Designing a minibinder against the ATP synthase epsilon chain

A glutamate on a beta strand, right beside a patch of leucine and valine, is the most distinctive residue of this site: it puts a negative charge next to a hydrophobic surface. The target is the ATP synthase epsilon chain from Hydrogenovibrio crunogenus.

Target sequence: MAVSMQVDIVSAEGSLFSGKADMVFAQAADGEVGILPKHTQLLTQLKPGQVRVVSGDEEDSFFINSGVLEVQPSVVTILADTAIRAEDLDQAAAEEAKRRAEDAMEQAKSDTDIARAQIELAEAVAQIQTITKLRDRLHKTGLS

Starting minibinder, 63 residues: SVHFSGSKDEYFEVYKKLFKKLYKKFGKDKKLMKRVKRIFKRMARLIGKDYLKEMEKFIKSVE

Here is the predicted structure of the unmutated complex.
């Protein structure tokens, strides 16, 4: 029997994933984490970034704006405020959001405003990177 | 310490907001919500025992 883990991605915005995987990659506050089956328990906060769910030769990827990653030996759960499939991201909108966040950071007058702008910028950059990685993956498989 | 950049309290508030959003969207899915509640309680306990107590009260107040 092949070793795998159950992966659930639950979003307040209504986007869900539920399936088996060999590997999961996510962007934790301290850096990227890679999860394999039988991984020890882990509970951490996610920063804006890509989540990749790998099963054999197939890969599903998502943008997560913020959330929680819980790892159990056979189950991985991601709880997010927003989760968007990579193919559903809008690059033009993400580029515009990047510009707005950069402008907001320049005009920020308080630590709270700075922190909000930094989160918005990180979200936009992560969306752009998620789109870029999807495009690169499709190129390697002959799907452009 | 008097000084704290709000790390624990800020994380706790983020979690409460996320739980409320998830409950609003998925509250009728009892199997999912049981798992969600378990995860949020575990996270609160890792912040501190008093936070676990407050998370349990918060979850009950939302339901």
């Amino acid at each position: 029997m092949a070793v795998s883990m159950q992966v659930d991605i639950v979003s307040a915005e209504g986007s869900l994933f539920s399936g088996k995987a060999d590997m999961v990659f996510a962007q934790a506050a301290d850096g990227e984490v890679g999860i394999l089956p039988k991984h020890t328990q882990l509970l951490t906060q996610l920063k804006p970034g890509q989540v990749r769910v790998v099963s054999g030769d197939e890969e599903d990827s998502f943008f997560i704006n913020s959330g929680v990653l819980e790892v159990q030996p056979s189950v991985v759960t991601i709880l997010a405020d927003t989760a968007i499939r990579a193919e559903d991201l809008d690059q033009a909108a993400a580029e515009e959001a990047k510009r707005r966040a950069e402008d907001a950071m320049e005009q920020a007058k308080s630590d709270t405003d700075i922190a909000r702008a930094q989160i918005e910028l990180a979200e936009a950059v992560a969306q752009i990177q998620t789109i870029t990685k999807l495009r690169d993956r499709l190129h390697k498989t002959g799907l452009s | 310490s008097v000084h704290f950049s709000g790390s624990k309290d800020e994380y706790f508030e983020v979690y409460k907001k996320l739980f409320k959003k998830l409950y609003k969207k998925f509250g009728k899915d009892k199997k999912l919500m049981k798992r969600v509640k378990r995860i949020f309680k575990r996270m609160a306990r890792l912040i501190g025992k008093d936070y676990l107590k407050e998370m349990e009260k918060f979850i009950k107040s939302v339901e």

The binder lays two helices on the site. From the first, Y15 touches target V68, L22 touches target L79, and K21 pairs with target D81. From the second, I39 and M43 cover the hydrophobic patch, R35 pairs with target D8, and R38 and R42 pair with that glutamate, target E70.

All structures and binding effects here are computed, not measured. Each mutant is compared with the reference, meaning the best design so far. The edits come in pairs, so any explanation involving just one is an inference.

1. Computed for R35E/R38K: much weaker binding to the target. In the reference, R35 forms a salt bridge with target D8 and a hydrogen bond to target T77, while R38 pairs with target E70. The mutant cannot be placed reliably, but a glutamate facing an aspartate should be repelled, and lysine may be an imperfect substitute for arginine.

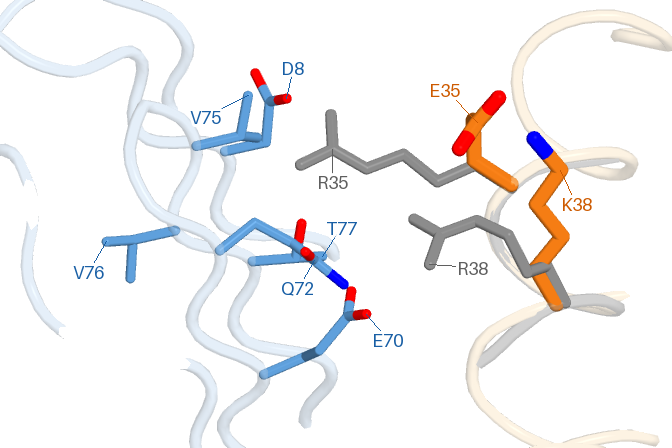
R35E/R38K laid onto the reference pose near target D8, E70 and T77, with old side chains gray, new ones orange and target residues blue. Each close-up shows one of several predicted models, with close polar atoms joined by dashes; the text counts only contacts that most of the models share.

2. The K25E/F26L mutant, built from the reference, is predicted to be the weaker binder. Binder K25 originally lies against target E13 and G14, and F26 spreads over target V10, S11, G14 and L16. The new contacts are uncertain, though bringing an acid up to target E13 is a plausible cost.

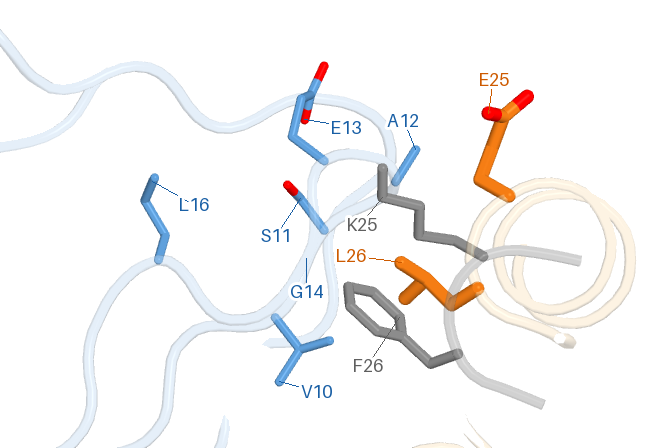
K25E/F26L beside target V10, E13, G14 and L16.

3. K21F/K25Y leaves the design a weaker binder in the prediction. The edits remove the salt bridge from binder K21 to target D81 and the positive charge beside target E13. No dependable pose emerges, but aromatic rings probably suit these acidic loops less well than flexible lysines do.

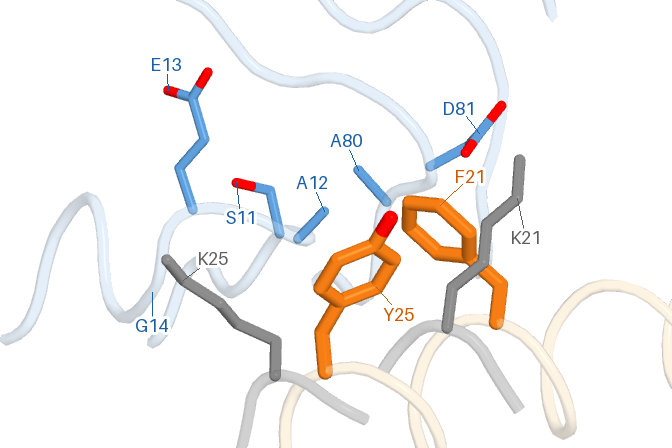
K21F/K25Y with target A12, E13, G14 and D81.

4. For Y15L/R35E, the computed result is weaker binding. Binder Y15 rests on target V68 in the reference, and where the leucine would settle is unclear. As in mutant 1, the charge facing target D8 is reversed, which makes R35E the likelier suspect.

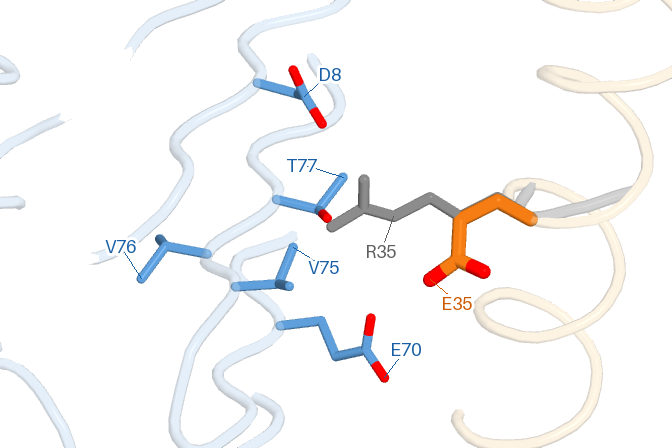
R35E laid onto the reference pose, with target D8, E70 and T77.

5. Built from the reference, Y15L/F26L is predicted to be the stronger binder. L15 keeps the contact with target V68, while L26 sits on target A12 and G14. The pose shifts: binder V2 and Y11 reach target L43, and R42 settles against target E70. In exchange, binder R38 and I39 leave that glutamate, and L32 leaves target V10. Smaller side chains may let the helices seat better. Both edits have appeared in losing pairs, which points toward their acidic partners as the problem there. This mutant becomes the reference.

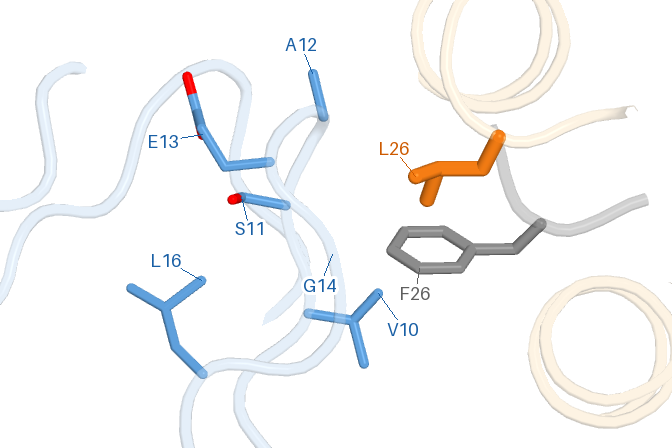
F26L with target V10, A12, G14 and L16.

6. V2F/K21M is expected to leave a much weaker binder. In the new reference, V2 touches target L43 and K21 lies against target D81. The mutant has no trustworthy placement; the ring may be too bulky, and methionine gives up a positive charge beside an aspartate.

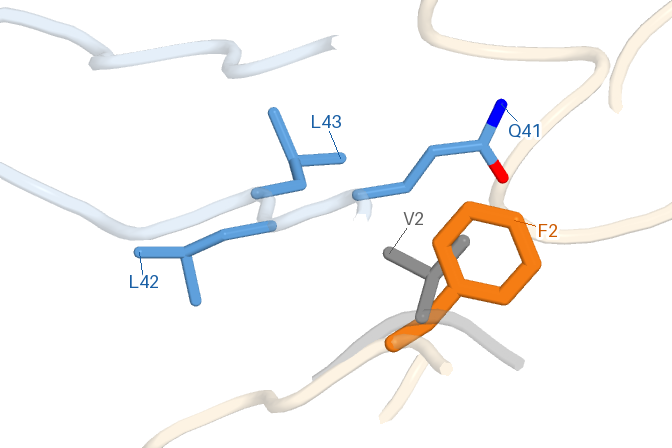
V2F next to target Q41, L42 and L43.

7. Computed for L32Y/R42E: a large loss of binding. Binder L32 touches target G14, while R42 makes a salt bridge with target E70 and a hydrogen bond to target T77. The mutant's geometry is unresolved, but turning that ion pair into facing acids is the most obvious explanation.

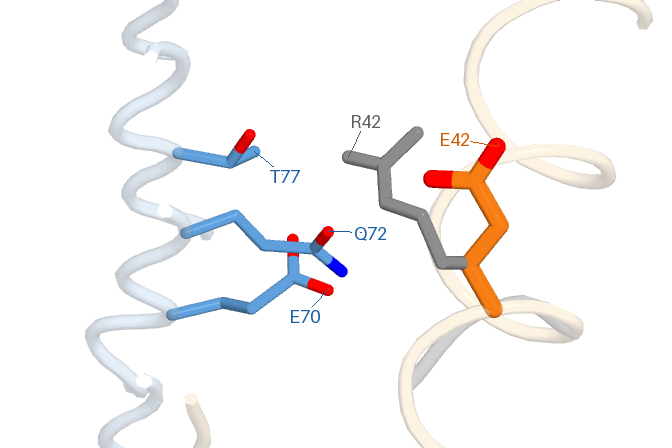
R42E laid onto the reference pose, with target E70, Q72 and T77.

8. The V2Y/L18V mutant is modelled as a far weaker binder than the reference. Binder L18 reaches target L79, A80 and D81, and a shorter, branched valine may fall short. The other edit again puts a ring where binder V2 meets target L43. Without a reliable pose, either could be responsible.

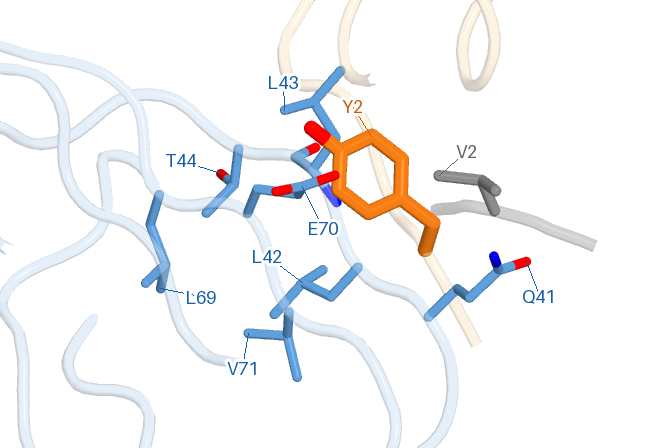
V2Y laid onto the reference pose near target Q41, L42, L43 and E70.

9. K21R/K25L leaves predicted binding much weaker. The reference lysines touch target D81 and A12, respectively, and their replacements cannot be located with confidence. Arginine keeps its positive charge while leucine has none, but the old contacts do not explain so large a drop.

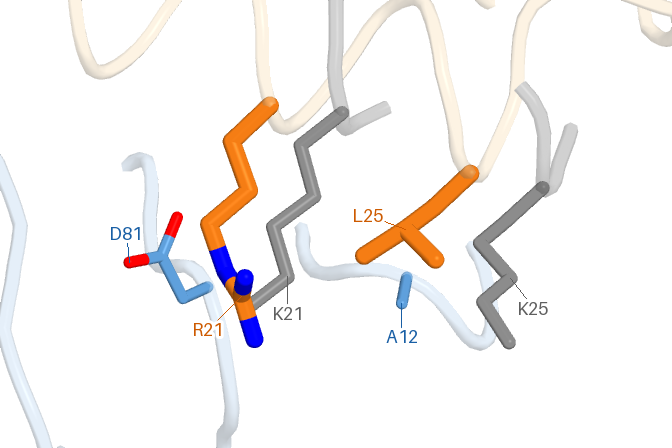
K21R/K25L beside target A12 and D81.

10. For L18Y/L46F, the calculation gives much weaker binding. Binder L18 fits against target L79, A80 and D81, and L46 lies on target E70. No convincing complex forms, perhaps because rigid rings in place of these leucines hold the helices off the sheet.

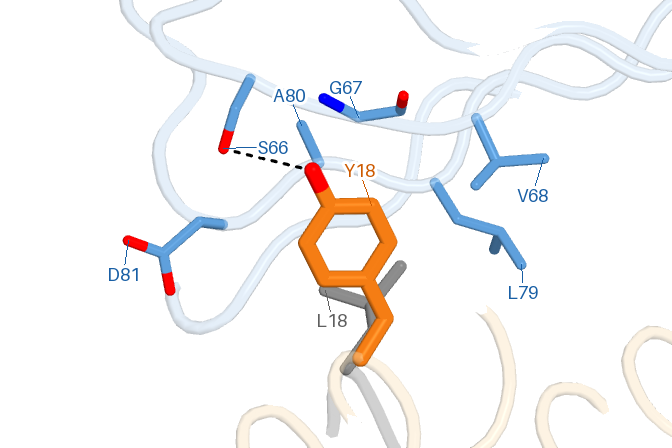
L18Y with target V68, L79, A80 and D81.

11. The L22Y/L46A mutant is predicted to bind about as well as the reference. Y22 keeps the contacts with target S11 and A12 and adds hydrogen bonds to the backbone of target V10 and A80. Binder position 46 moves from target E70 to L43. Elsewhere, gains include a backbone hydrogen bond from binder S5 to target L43, but binder L15, I39 and R42 lose packing on target V68, T77 and E70, respectively. The changes seem to cancel, and neither edit is carried forward.

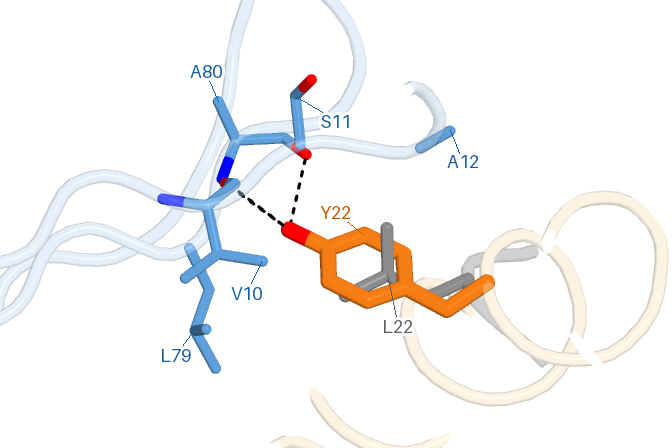
L22Y among target V10, S11, A12, L79 and A80.

12. F4W/M43Y makes the design a much weaker binder, as modelled. Binder F4 only grazes target L43, whereas M43 sits centrally among target L43, V68, E70 and L79. The new arrangement is uncertain, but tyrosine probably cannot follow this surface as flexible methionine does, and tryptophan may add crowding.

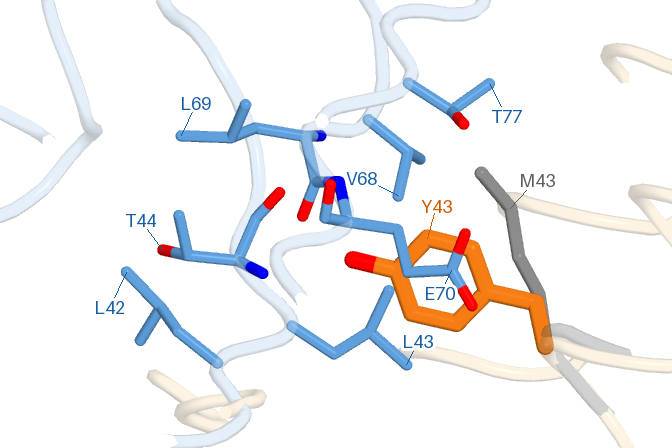
M43Y laid onto the reference pose, with target L43, V68, E70 and T77.

13. Computed for S5E/L18F: far weaker binding. Binder S5 only brushes target T44 and Q45, while L18 is seated on target L79, A80 and D81. The mutant yields no clear pose. Valine, tyrosine and phenylalanine at binder position 18 all accompany large losses, suggesting a close fit for leucine, although each comes with a second edit.

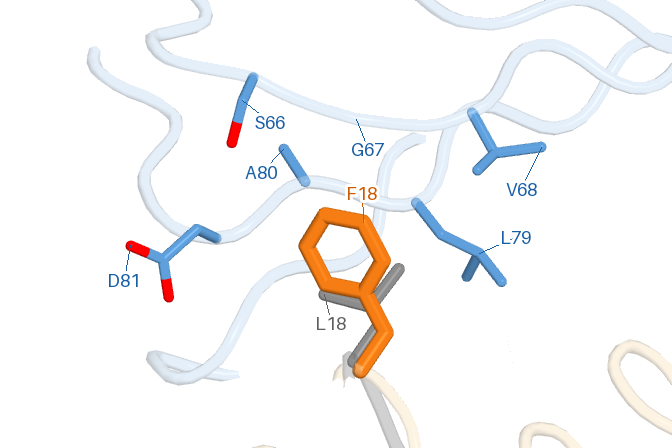
L18F with target V68, L79, A80 and D81.

14. Made from the reference, H3S/R35L is expected to be much the weaker binder. Binder H3 leans on target L42 and shares a backbone hydrogen bond with target L43; R35 now only skims the area around target D8. The mutant's placement is doubtful. Serine could keep the backbone bond but would offer less packing, and leucine removes a charge that may help even at a distance.

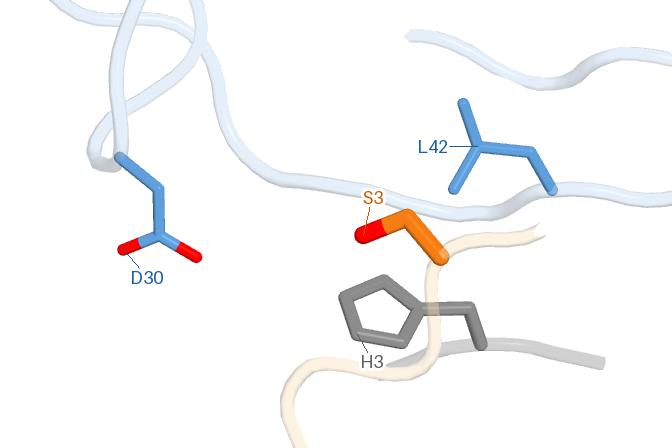
H3S near target D30 and L42.

15. L26Y/I47L leaves a far weaker binder in the prediction. Binder L26 meets target A12 and G14, and I47 has only a glancing contact with target L43. There is no firm pose to inspect, but returning a ring to position 26 may undo the seating reached in mutant 5.

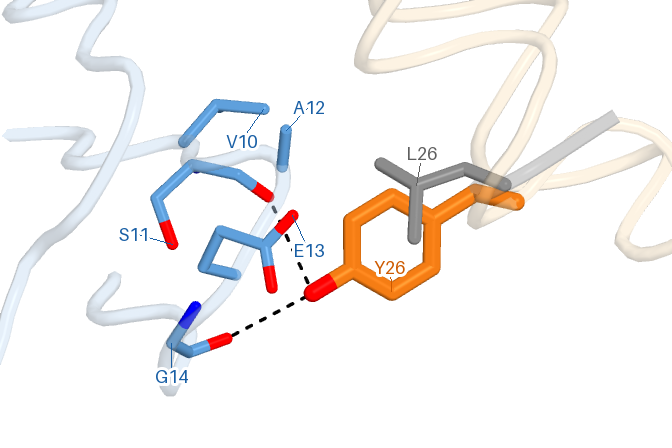
L26Y beside the target stretch from V10 to G14.

16. For S5Q/V36W, computed binding is much weaker. Both original residues make marginal contacts, S5 with target T44 and Q45, and V36 with target V10. Those contacts explain little, and the mutant's are unknown. Tryptophan may simply need more room than a valine leaves.

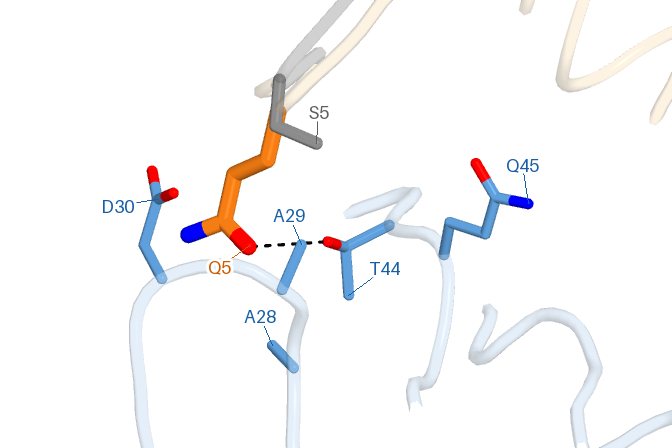
S5Q with target D30, T44 and Q45.

17. The S5D/Y11M mutant, built from the reference, is predicted to be by far the stronger binder. D5 turns a light touch into a hydrogen bond with target T44, despite lying near the like charge of target D30. Where Y11 touched target L43 and Q45, M11 covers target L43, T44 and V68. Binder L26 loses its contact with target G14. The new bond and a more adaptable hydrophobic side chain plausibly outweigh these costs, though their shares cannot be separated. Both edits enter the reference.

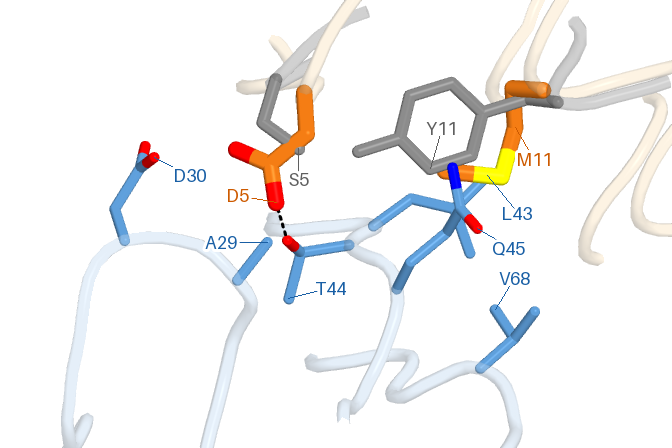
S5D/Y11M with target D30, L43, T44, Q45 and V68.

18. L26A/F40L leaves the design a stronger binder, as computed. The smaller side chains keep the same partners, target A12 for A26 and target L79 for L40. Binder L22 now reaches target L79 too, and K25 gains a salt bridge with target D81 and a hydrogen bond to target T82. Binder K21 gives up its bridge to target D81, while M11 and M43 lose target V68 and T77, respectively. Trimming bulk may let neighbouring residues settle more favorably. Both edits are kept.

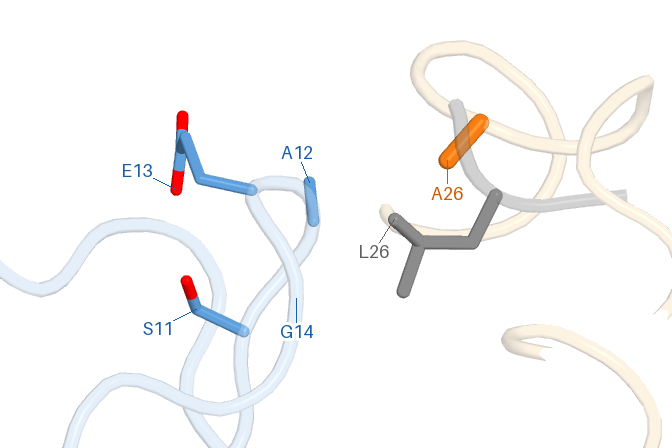
L26A beside target S11, A12, E13 and G14.

The best design overall is mutant 18, which carries S5D/Y11M/Y15L/L26A/F40L as accumulated edits, with position 26 passing from phenylalanine through leucine to alanine. It is predicted to bind far more strongly than the start, and its interface is modelled with confidence.

Final sequence: SVHFDGSKDEMFEVLKKLFKKLYKKAGKDKKLMKRVKRILKRMARLIGKDYLKEMEKFIKSVE

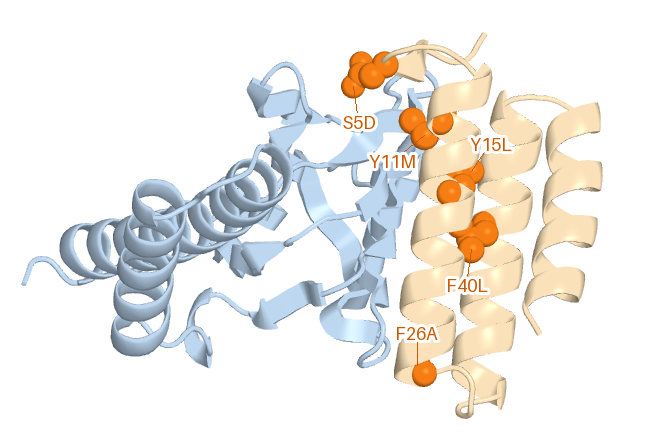
The whole final complex, with the target pale blue, the binder pale orange and side chains that differ from the start as orange spheres.

So what does this target want? The predictions favor aliphatic side chains over its hydrophobic patch. Binder M11 and M43 cover target L43, binder L15 and L18 cover target V68, and binder L22, I39 and L40 gather on target L79. Facing the loop at target A12, a small residue is favored at binder position 26. At the edge, a short binder strand pairs through the backbone of H3 with target Q41 and L43, while D5 accepts a hydrogen bond from target T44.

Around that core, the predictions favor positive charges opposite the target's acids: binder R42 for target E70, R35 for target D8, and K25, with K21 nearby, for target D81. They argue against acids at binder positions 25, 35 and 42, and against new aromatic rings at positions 2, 18, 26, 36 and 43, bearing in mind that all were tried in pairs. Tyrosine at binder position 22 is tolerated alongside L46A, but brings no predicted gain.